The binder covered a mostly helical, strongly acidic surface on a bacterial carrier domain-containing protein, taking in residues from both ends of the target's chain. It was an antibody Fv, and residues are numbered sequentially along each chain shown, without an antibody numbering scheme.

Target sequence: MTRFEVIEVMKRIIADNLDDMNVDNIDPQKSMKDYGANSLDMIEVVSCSMRELNIKVPRAELAEIQDIDGLADKFMEYIDT

Starting binder: VH: QVQLQESGPGLVKPSETLSLTCTVSGFIHEFVSVHWVRQAPGKGLEWLGVISGSGSKLYNTPFTSRLTISVDTSKNQFSLKLSSVTAADTAVYYCARNEPNEPTHWGQGTLVTVSS VL: EIVLTQSPDFQSVTPKEKVTITCRASQSVISHLHWYQQKPDQSPKLLIKHASTLESGIPSRFSGSGSGTDFTLTINSLEAEDAATYYCQQTGHDPVTFGQGTKLEIK

Here is the predicted structure of the unmutated complex.
Amino acid sequence: MTRFEVIEVMKRIIADNLDDMNVDNIDPQKSMKDYGANSLDMIEVVSCSMRELNIKVPRAELAEIQDIDGLADKFMEYIDT
Amino acid sequence: QVQLQESGPGLVKPSETLSLTCTVSGFIHEFVSVHWVRQAPGKGLEWLGVISGSGSKLYNTPFTSRLTISVDTSKNQFSLKLSSVTAADTAVYYCARNEPNEPTHWGQGTLVTVSS
Amino acid sequence: EIVLTQSPDFQSVTPKEKVTITCRASQSVISHLHWYQQKPDQSPKLLIKHASTLESGIPSRFSGSGSGTDFTLTINSLEAEDAATYYCQQTGHDPVTFGQGTKLEIK
Repeated sequence: MTRFEVIEVMKRIIADNLDDMNVDNIDPQKSMKDYGANSLDMIEVVSCSMRELNIKVPRAELAEIQDIDGLADKFMEYIDT
Repeated sequence: QVQLQESGPGLVKPSETLSLTCTVSGFIHEFVSVHWVRQAPGKGLEWLGVISGSGSKLYNTPFTSRLTISVDTSKNQFSLKLSSVTAADTAVYYCARNEPNEPTHWGQGTLVTVSS
Repeated sequence: EIVLTQSPDFQSVTPKEKVTITCRASQSVISHLHWYQQKPDQSPKLLIKHASTLESGIPSRFSGSGSGTDFTLTINSLEAEDAATYYCQQTGHDPVTFGQGTKLEIK
């Protein structure tokens, strides 16, 4: 998995959870909140992403991450650990 | 079962456009991506770019002005176009399918020769 | 762009010997470093993924180690069929890059 591919997985999950989203319109430098995600949406997206990537990231390490890029970087640390 | 097959013309004239297709068999997962890699005769591997099933793409920097990668999901086909070719673009071209938690599958490659 | 530098470029080795190939990255790739084997006129074949995980169907004489910038592929008891060119690949940073390759020949 490349960083590009990790972000593409996340974008697809975001689009699936938020109606009428085109994956190409999602900017990784933005937060999910910028696309209208509420707290439940964000929990669902993170949970689904970790399941799809087969990773477990400690909750405390996720708490300060504000954008899609930052979350992807964190996920890259845990792939195949 | 996943299989990839590259196809293209084999011979392309200088300054013209090289066009290749990669046909993927089997079930295509929503998180699929296809990478394009080439290898000049006797040389190493050179990564060209990647495209997701949604059509999002990333090109290697030297190729951004000449390379177009695309997907037609209704035909399970990924395409590559490289414009303004020279002899330096003579290579075996590979496509490789990737998706989460699955091994990467490579096609067998197709030789493209750029010659007058 | 991450530059991967392999050593050696070429090695002629005796069967049953231990072979070590190194790959050095210009920046940390964490463990996103993979090893491929390529025989003449064939597609690259994945041997080791994520620095140290042996791919299914690959003989146990192959192993990988390292993290960050310094990585090693080891063949513990070389067999004649292992004559090939070996490439490291990193996927920790875009764009994907490959090492220049290491050609192994059998004496």

The heavy chain lay along the target's first helix, with hydrophobic side chains against Phe4 and Val9 and polar ones hydrogen bonded to Glu5 and Glu8. The light chain met the target's amino terminus and the stretch from Met76 to Asp80. All structures and binding effects described here came from computation, not experiment. Each mutant was compared with the parent sequence, meaning the best design up to that point.

## Light-chain histidine 50 to lysine

Light-chain His50, in CDR-L2, rested against target Asp80 and hydrogen bonded to it. With lysine there, the mutant was predicted to bind far more weakly.

Lys50 lay against target Asp80 and Thr81, but its hydrogen bonds went to the backbone of Met76, Glu77 and Ile79. Although some contacts formed elsewhere, heavy-chain Ser52 and Ser54 both lost their bonds to target Glu8. These losses may have outweighed any benefit of bringing a positive charge to an acidic patch.

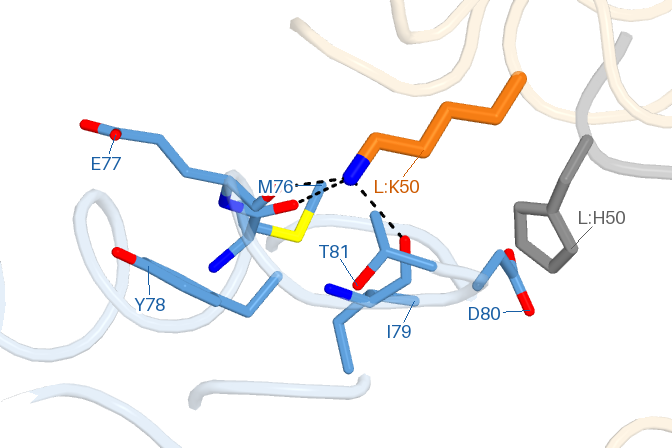
Light-chain histidine 50 (gray) to lysine (orange), with target Met76 through Thr81 in blue. The close-ups each come from a single predicted structure, whose polar contacts are dashed; the discussion ignores those that don't recur across predictions.

## Light-chain isoleucine 30 to leucine

In CDR-L1, light-chain Ile30 leaned on target Glu77. The swap to leucine was predicted to be harmless but no real gain, so the parent sequence stayed.

Leu30 kept that contact, and heavy-chain Pro100 picked up one with target Glu52. The two isomers probably offered much the same nonpolar surface.

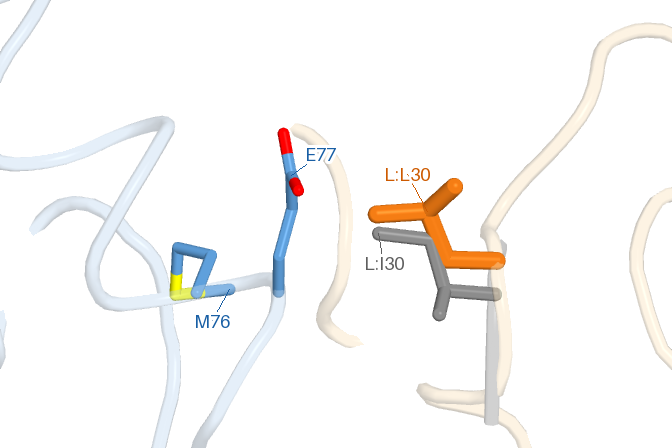
Light-chain isoleucine 30 to leucine, beside target Met76 and Glu77.

## Heavy-chain threonine 104 to leucine

Heavy-chain Thr104, in CDR-H3, had no lasting contact with the target. Replacing it with leucine was predicted to be very harmful.

The mutant could not be placed reliably on the target, so contacts offered no explanation. Threonine may have supported the shape of the loop.

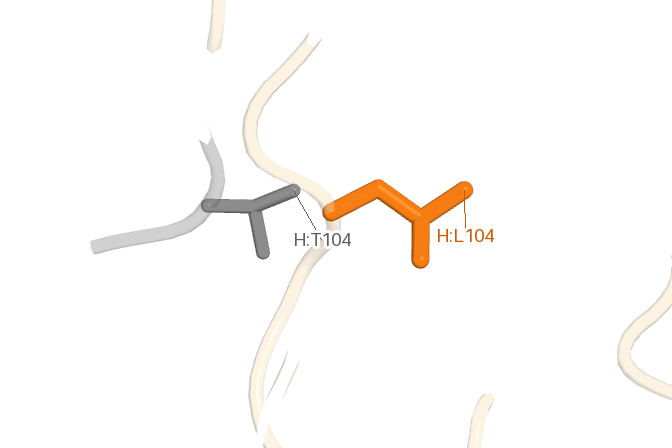
Heavy-chain threonine 104 to leucine, overlaid on the parent's pose, with no target residue near enough to draw.

## Heavy-chain serine 54 to aspartate

Heavy-chain Ser54 was one of the CDR-H2 serines hydrogen bonded to target Glu8. The aspartate mutant was predicted to bind much more weakly.

No dependable model of the complex emerged. A serine hydroxyl can donate a hydrogen bond to a carboxylate, whereas aspartate normally cannot, and its negative charge probably repelled target Glu8.

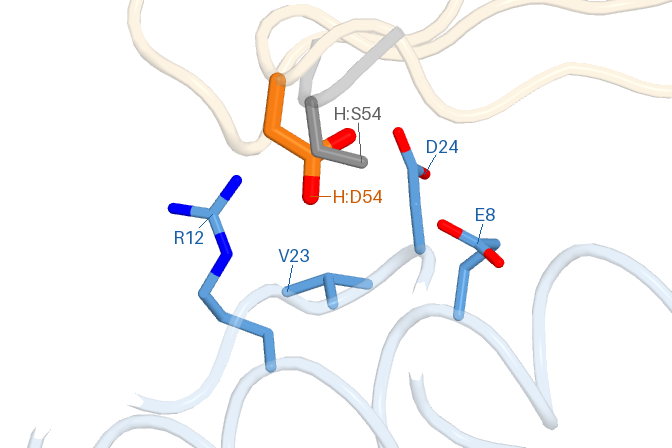
Heavy-chain serine 54 to aspartate, overlaid on the parent's pose near target Glu8, Arg12, Val23 and Asp24.

## Heavy-chain serine 56 to tyrosine

In the same loop, heavy-chain Ser56 formed hydrogen bonds with target Glu8 and Asp24. Tyrosine in its place was predicted to be harmful.

The ring settled against target Phe4 and Glu8, but the serine's bonds vanished, as did the one from heavy-chain Ser54 to target Glu8. Added packing apparently did not repay the disruption of this polar cluster.

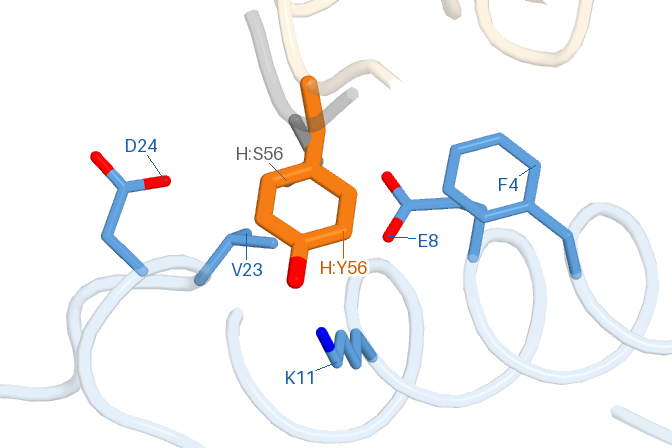
Heavy-chain serine 56 to tyrosine, among target Phe4, Glu8, Lys11, Val23 and Asp24.

## Heavy-chain proline 100 to glycine

The ring of heavy-chain Pro100, in CDR-H3, sat against target Met1. Far weaker binding was predicted when it became glycine.

Gly100 only grazed target Met1, and heavy-chain Asn101 lost its hydrogen bond to the backbone of target Glu52, though light-chain Val96 gained contact with target Thr2. Exchanging the most constrained residue for the most flexible probably loosened the loop as well as removing packing surface.

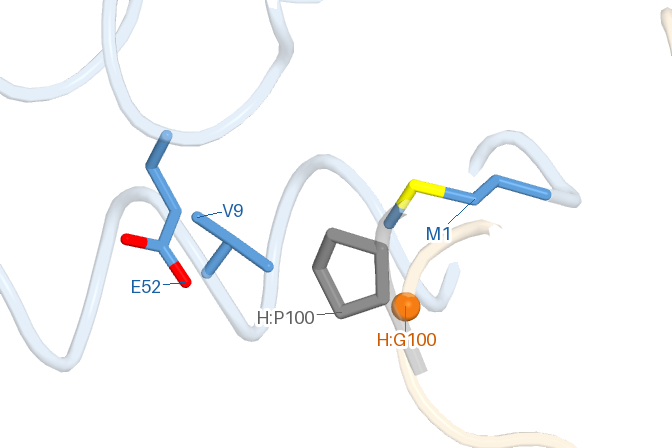
Heavy-chain proline 100 to glycine, with target Met1, Val9 and Glu52.

## Heavy-chain lysine 57 to threonine

Heavy-chain Lys57, in CDR-H2, made only glancing contact with target Phe4. The threonine mutant was predicted to bind more weakly.

Thr57 brushed the same target residue, and nothing else changed at the interface. The contacts left this result unexplained.

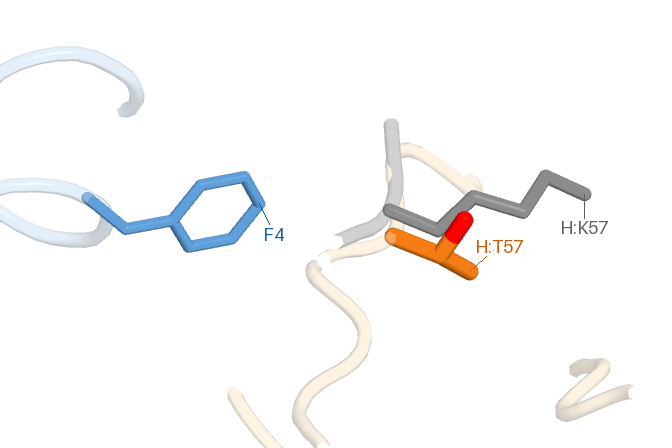
Heavy-chain lysine 57 to threonine, near target Phe4.

## Heavy-chain glycine 53 to leucine

Heavy-chain Gly53 lay between two CDR-H2 serines, without a consistent target contact of its own. The swap to leucine was predicted to be helpful, and this mutant became the parent sequence.

Leu53 did not engage the target either. The only new contact, between light-chain His50 and target Ile79, was elsewhere and did not readily explain the gain. Leucine allows fewer backbone conformations than glycine, so it may have steadied the loop.

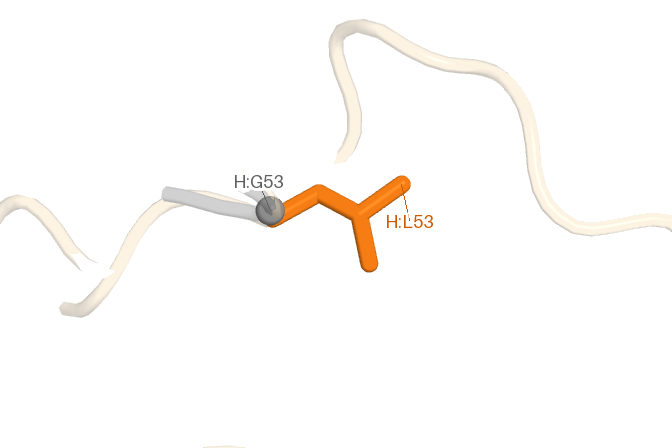
Heavy-chain glycine 53 to leucine, with no target residue close enough to show.

## Heavy-chain glutamate 30 to arginine

In the new parent sequence, heavy-chain Glu30 of CDR-H1 formed a salt bridge with target Arg12 but lay close to the like charge of target Asp16. With arginine there, the mutant was predicted to bind more tightly, and the swap was carried forward alongside heavy-chain Leu53.

Arg30 formed a salt bridge with target Asp16 and used its backbone to hydrogen bond to target Arg12. Pairing with the aspartate apparently outweighed both the nearness of the two arginines and the loss of a bond from light-chain Thr91 to the backbone of target Met1.

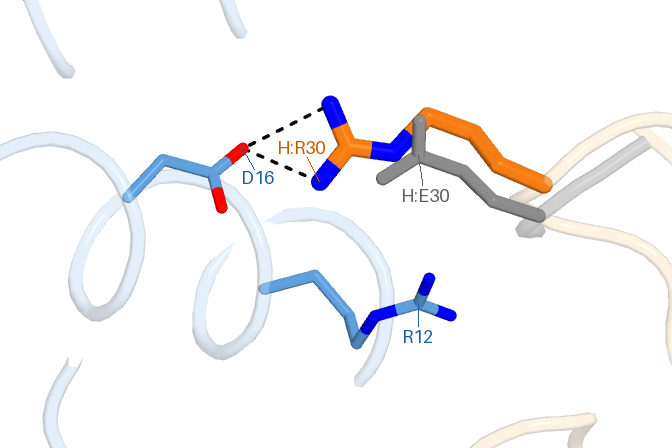
Heavy-chain glutamate 30 to arginine, beside target Arg12 and Asp16.

## Heavy-chain serine 54 to glutamate

Heavy-chain Ser54 still hydrogen bonded to target Glu8 when it was exchanged for glutamate. This swap was predicted to be very harmful.

The binder adopted a different pose, with heavy-chain Glu54 hydrogen bonded to target Ser47 and resting on target Met50. As with aspartate, repulsion from target Glu8 probably disfavored the original arrangement, and a longer side chain offered no escape.

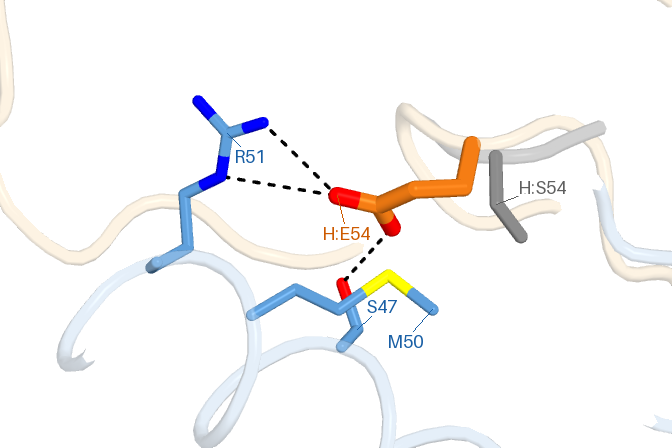
Heavy-chain serine 54 to glutamate, with the parent overlaid on the mutant's pose near target Ser47, Met50 and Arg51.

## Light-chain glycine 92 to asparagine

Light-chain Gly92, in CDR-L3, scarcely reached target Met76. Asparagine left predicted binding about the same and was not kept.

Asn92 only skimmed target Arg3 and Met76, which suggested room for a side chain but no firm partner for this one.

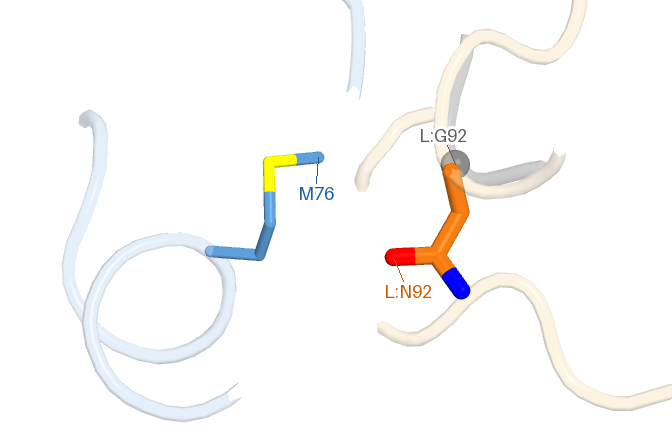
Light-chain glycine 92 to asparagine, near target Met76.

## Heavy-chain serine 52 to glutamate

Heavy-chain Ser52, in CDR-H2, both touched target Glu8 and hydrogen bonded to it. The glutamate mutant was predicted to bind far more weakly.

Its position on the target was uncertain. The likely cause resembled that at heavy-chain position 54: a small hydrogen bond donor had given way to a larger acid directly beside a target carboxylate.

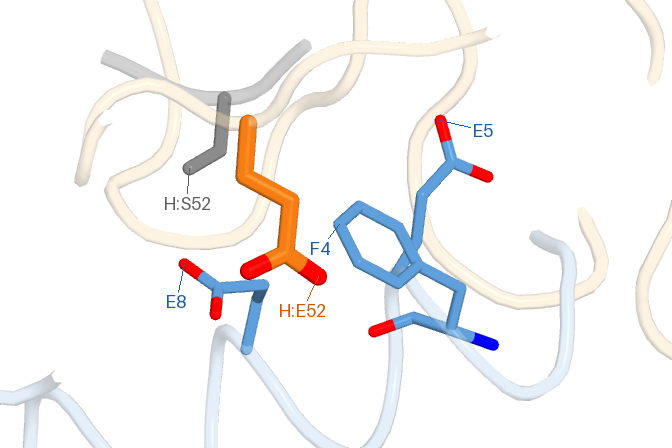
Heavy-chain serine 52 to glutamate, overlaid on the parent's pose by target Phe4, Glu5 and Glu8.

## Light-chain isoleucine 30 to leucine, revisited

Light-chain Ile30, still against target Glu77, was again changed to leucine, now alongside heavy-chain Arg30 and Leu53. Once more the swap was predicted to be harmless, without enough benefit to be retained.

Leucine preserved the contact, suggesting that the exact branching of this side chain mattered little in either background.

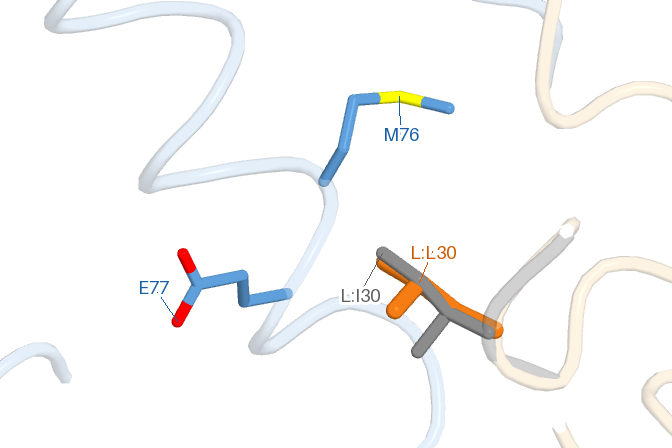
Light-chain isoleucine 30 to leucine, with target Met76 and Glu77.

## Heavy-chain serine 33 to threonine

Heavy-chain Ser33, in CDR-H1, lay against target Glu5, though without the hydrogen bond seen in the starting design. Threonine was predicted to make little difference, and serine stayed.

Thr33 kept the packing and hydrogen bonded to target Glu5, while light-chain Thr91 regained its bond to the backbone of target Met1. Either small hydroxyl residue seemed to suit the site, and extra modelled bonds did not guarantee a better prediction.

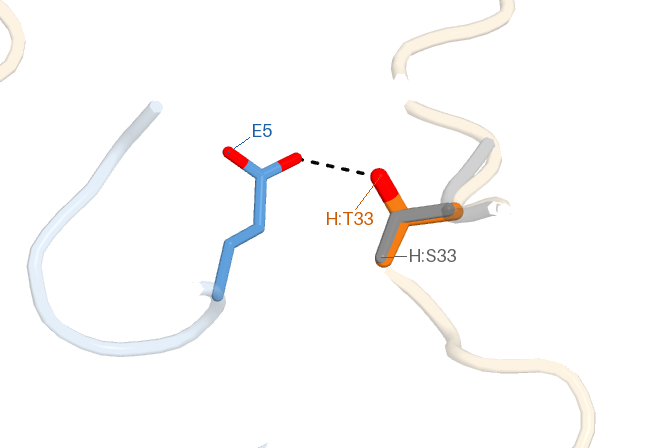
Heavy-chain serine 33 to threonine, beside target Glu5.

## Heavy-chain phenylalanine 31 to valine

Heavy-chain Phe31, in CDR-H1, nestled among target Val9, Arg12, Ile13 and Glu52. Shrinking it to valine was predicted to be harmful.

Val31 made no stable target contact, while neighboring heavy-chain Val32 came against target Met1, Glu5 and Val9. Heavy-chain Arg30 lost its salt bridge to target Asp16, and heavy-chain Ser56 its packing against target Glu8. Valine was probably too short to fill the ring's place, letting the interface shift.

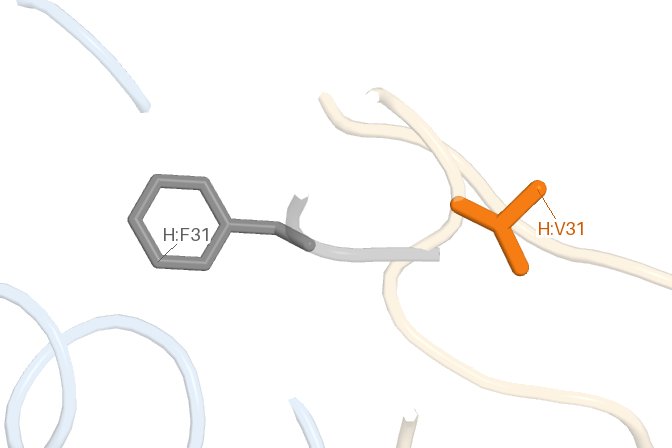
Heavy-chain phenylalanine 31 to valine, with the parent overlaid on the mutant's pose and no target residue near enough to draw.

## Light-chain threonine 53 to asparagine

Light-chain Thr53, in CDR-L2, hydrogen bonded to target Asp80. The asparagine mutant was predicted to bind about as tightly as the parent sequence, which remained in place.

Asn53 made only marginal contact with that aspartate. The lost bond seemed dispensable, perhaps because light-chain His50 still held the same target residue.

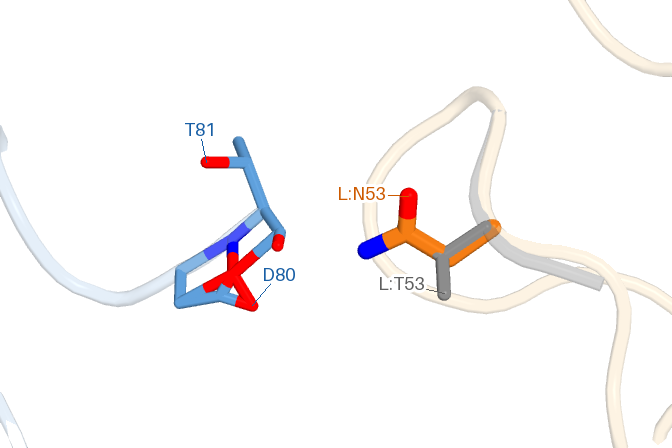
Light-chain threonine 53 to asparagine, near target Asp80 and Thr81.

## Heavy-chain asparagine 98 to serine

In CDR-H3, heavy-chain Asn98 pressed against target Glu5 and hydrogen bonded to it. Serine was predicted to be neutral and was not adopted.

Ser98 gave up the packing but kept the bond, and heavy-chain Ser33 gained its own bond to target Glu5. Supplying donors to this carboxylate appeared to matter more than which small residue supplied them.

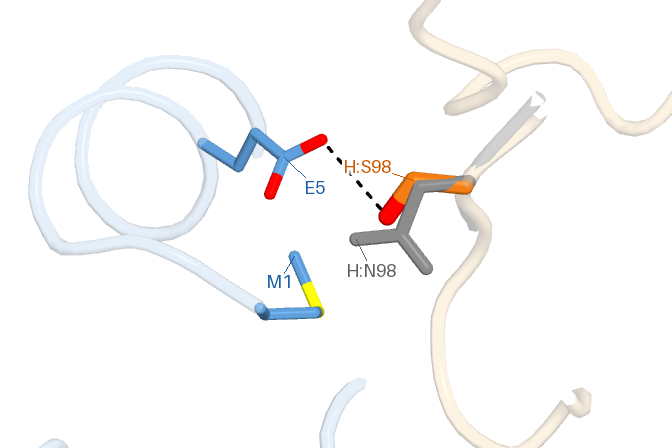
Heavy-chain asparagine 98 to serine, with target Met1 and Glu5.

## Heavy-chain lysine 57 to isoleucine

Heavy-chain Lys57, just within reach of target Phe4, was changed to isoleucine. The swap was predicted to be harmless but offered no clear advantage, so lysine stayed.

Ile57 touched target Phe4 just as lightly, and heavy-chain Ser54 gained contact with target Arg12. Isoleucine and threonine are both uncharged and beta-branched, so neither feature alone accounted for threonine's earlier penalty, which also arose in a different parent sequence.

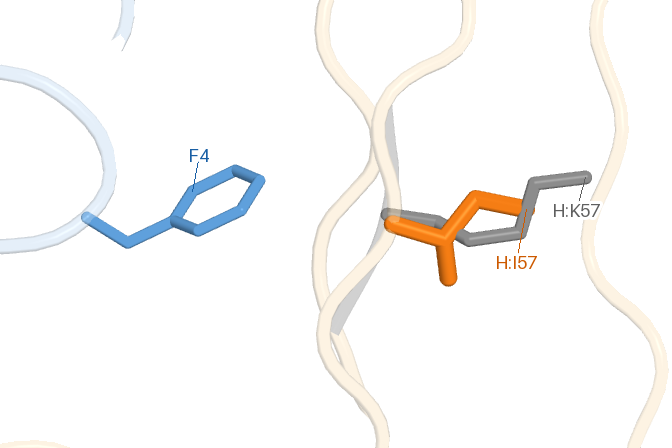
Heavy-chain lysine 57 to isoleucine, near target Phe4.

## The resulting design and the target's preferences

The best design carried two heavy-chain swaps, glycine 53 to leucine and glutamate 30 to arginine. It was predicted to bind far more tightly than the starting binder, and its interface was modelled with confidence.

Final binder: VH: QVQLQESGPGLVKPSETLSLTCTVSGFIHRFVSVHWVRQAPGKGLEWLGVISLSGSKLYNTPFTSRLTISVDTSKNQFSLKLSSVTAADTAVYYCARNEPNEPTHWGQGTLVTVSS VL: EIVLTQSPDFQSVTPKEKVTITCRASQSVISHLHWYQQKPDQSPKLLIKHASTLESGIPSRFSGSGSGTDFTLTINSLEAEDAATYYCQQTGHDPVTFGQGTKLEIK

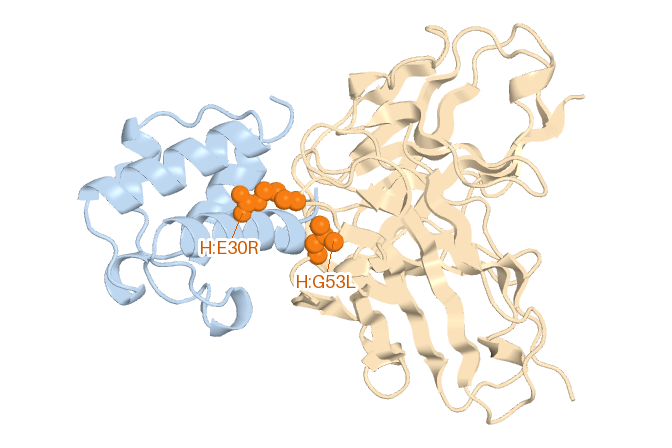
The whole final complex, with the target pale blue, the binder pale orange, and heavy-chain Arg30 and Leu53 as orange spheres.

The predictions favored neutral hydrogen bond donors around the acids of the target's first helix. Heavy-chain Ser52, Ser54 and Ser56 served target Glu8, while heavy-chain Ser33, His35 and Asn98 surrounded target Glu5, with small polar alternatives tolerated at positions 33 and 98. Farther along, they favored a positive charge at heavy-chain position 30, facing target Asp16, and a large aromatic ring at heavy-chain position 31, over target Val9 and Ile13.

Rigid heavy-chain Pro100 suited target Met1, and light-chain His50 suited target Asp80. Heavy-chain Val50 and Leu58 gave target Phe4 a hydrophobic partner, though neither was varied. Light-chain positions 30, 53 and 92 accepted the swaps tried.

The predictions argued against acids at heavy-chain positions 52 and 54, a bulky ring at 56, trimming heavy-chain Phe31 or Pro100, and lysine at light-chain position 50. Even where the heavy chain made little or no contact, they favored leucine over glycine at 53, lysine over threonine at 57, and threonine over leucine at 104.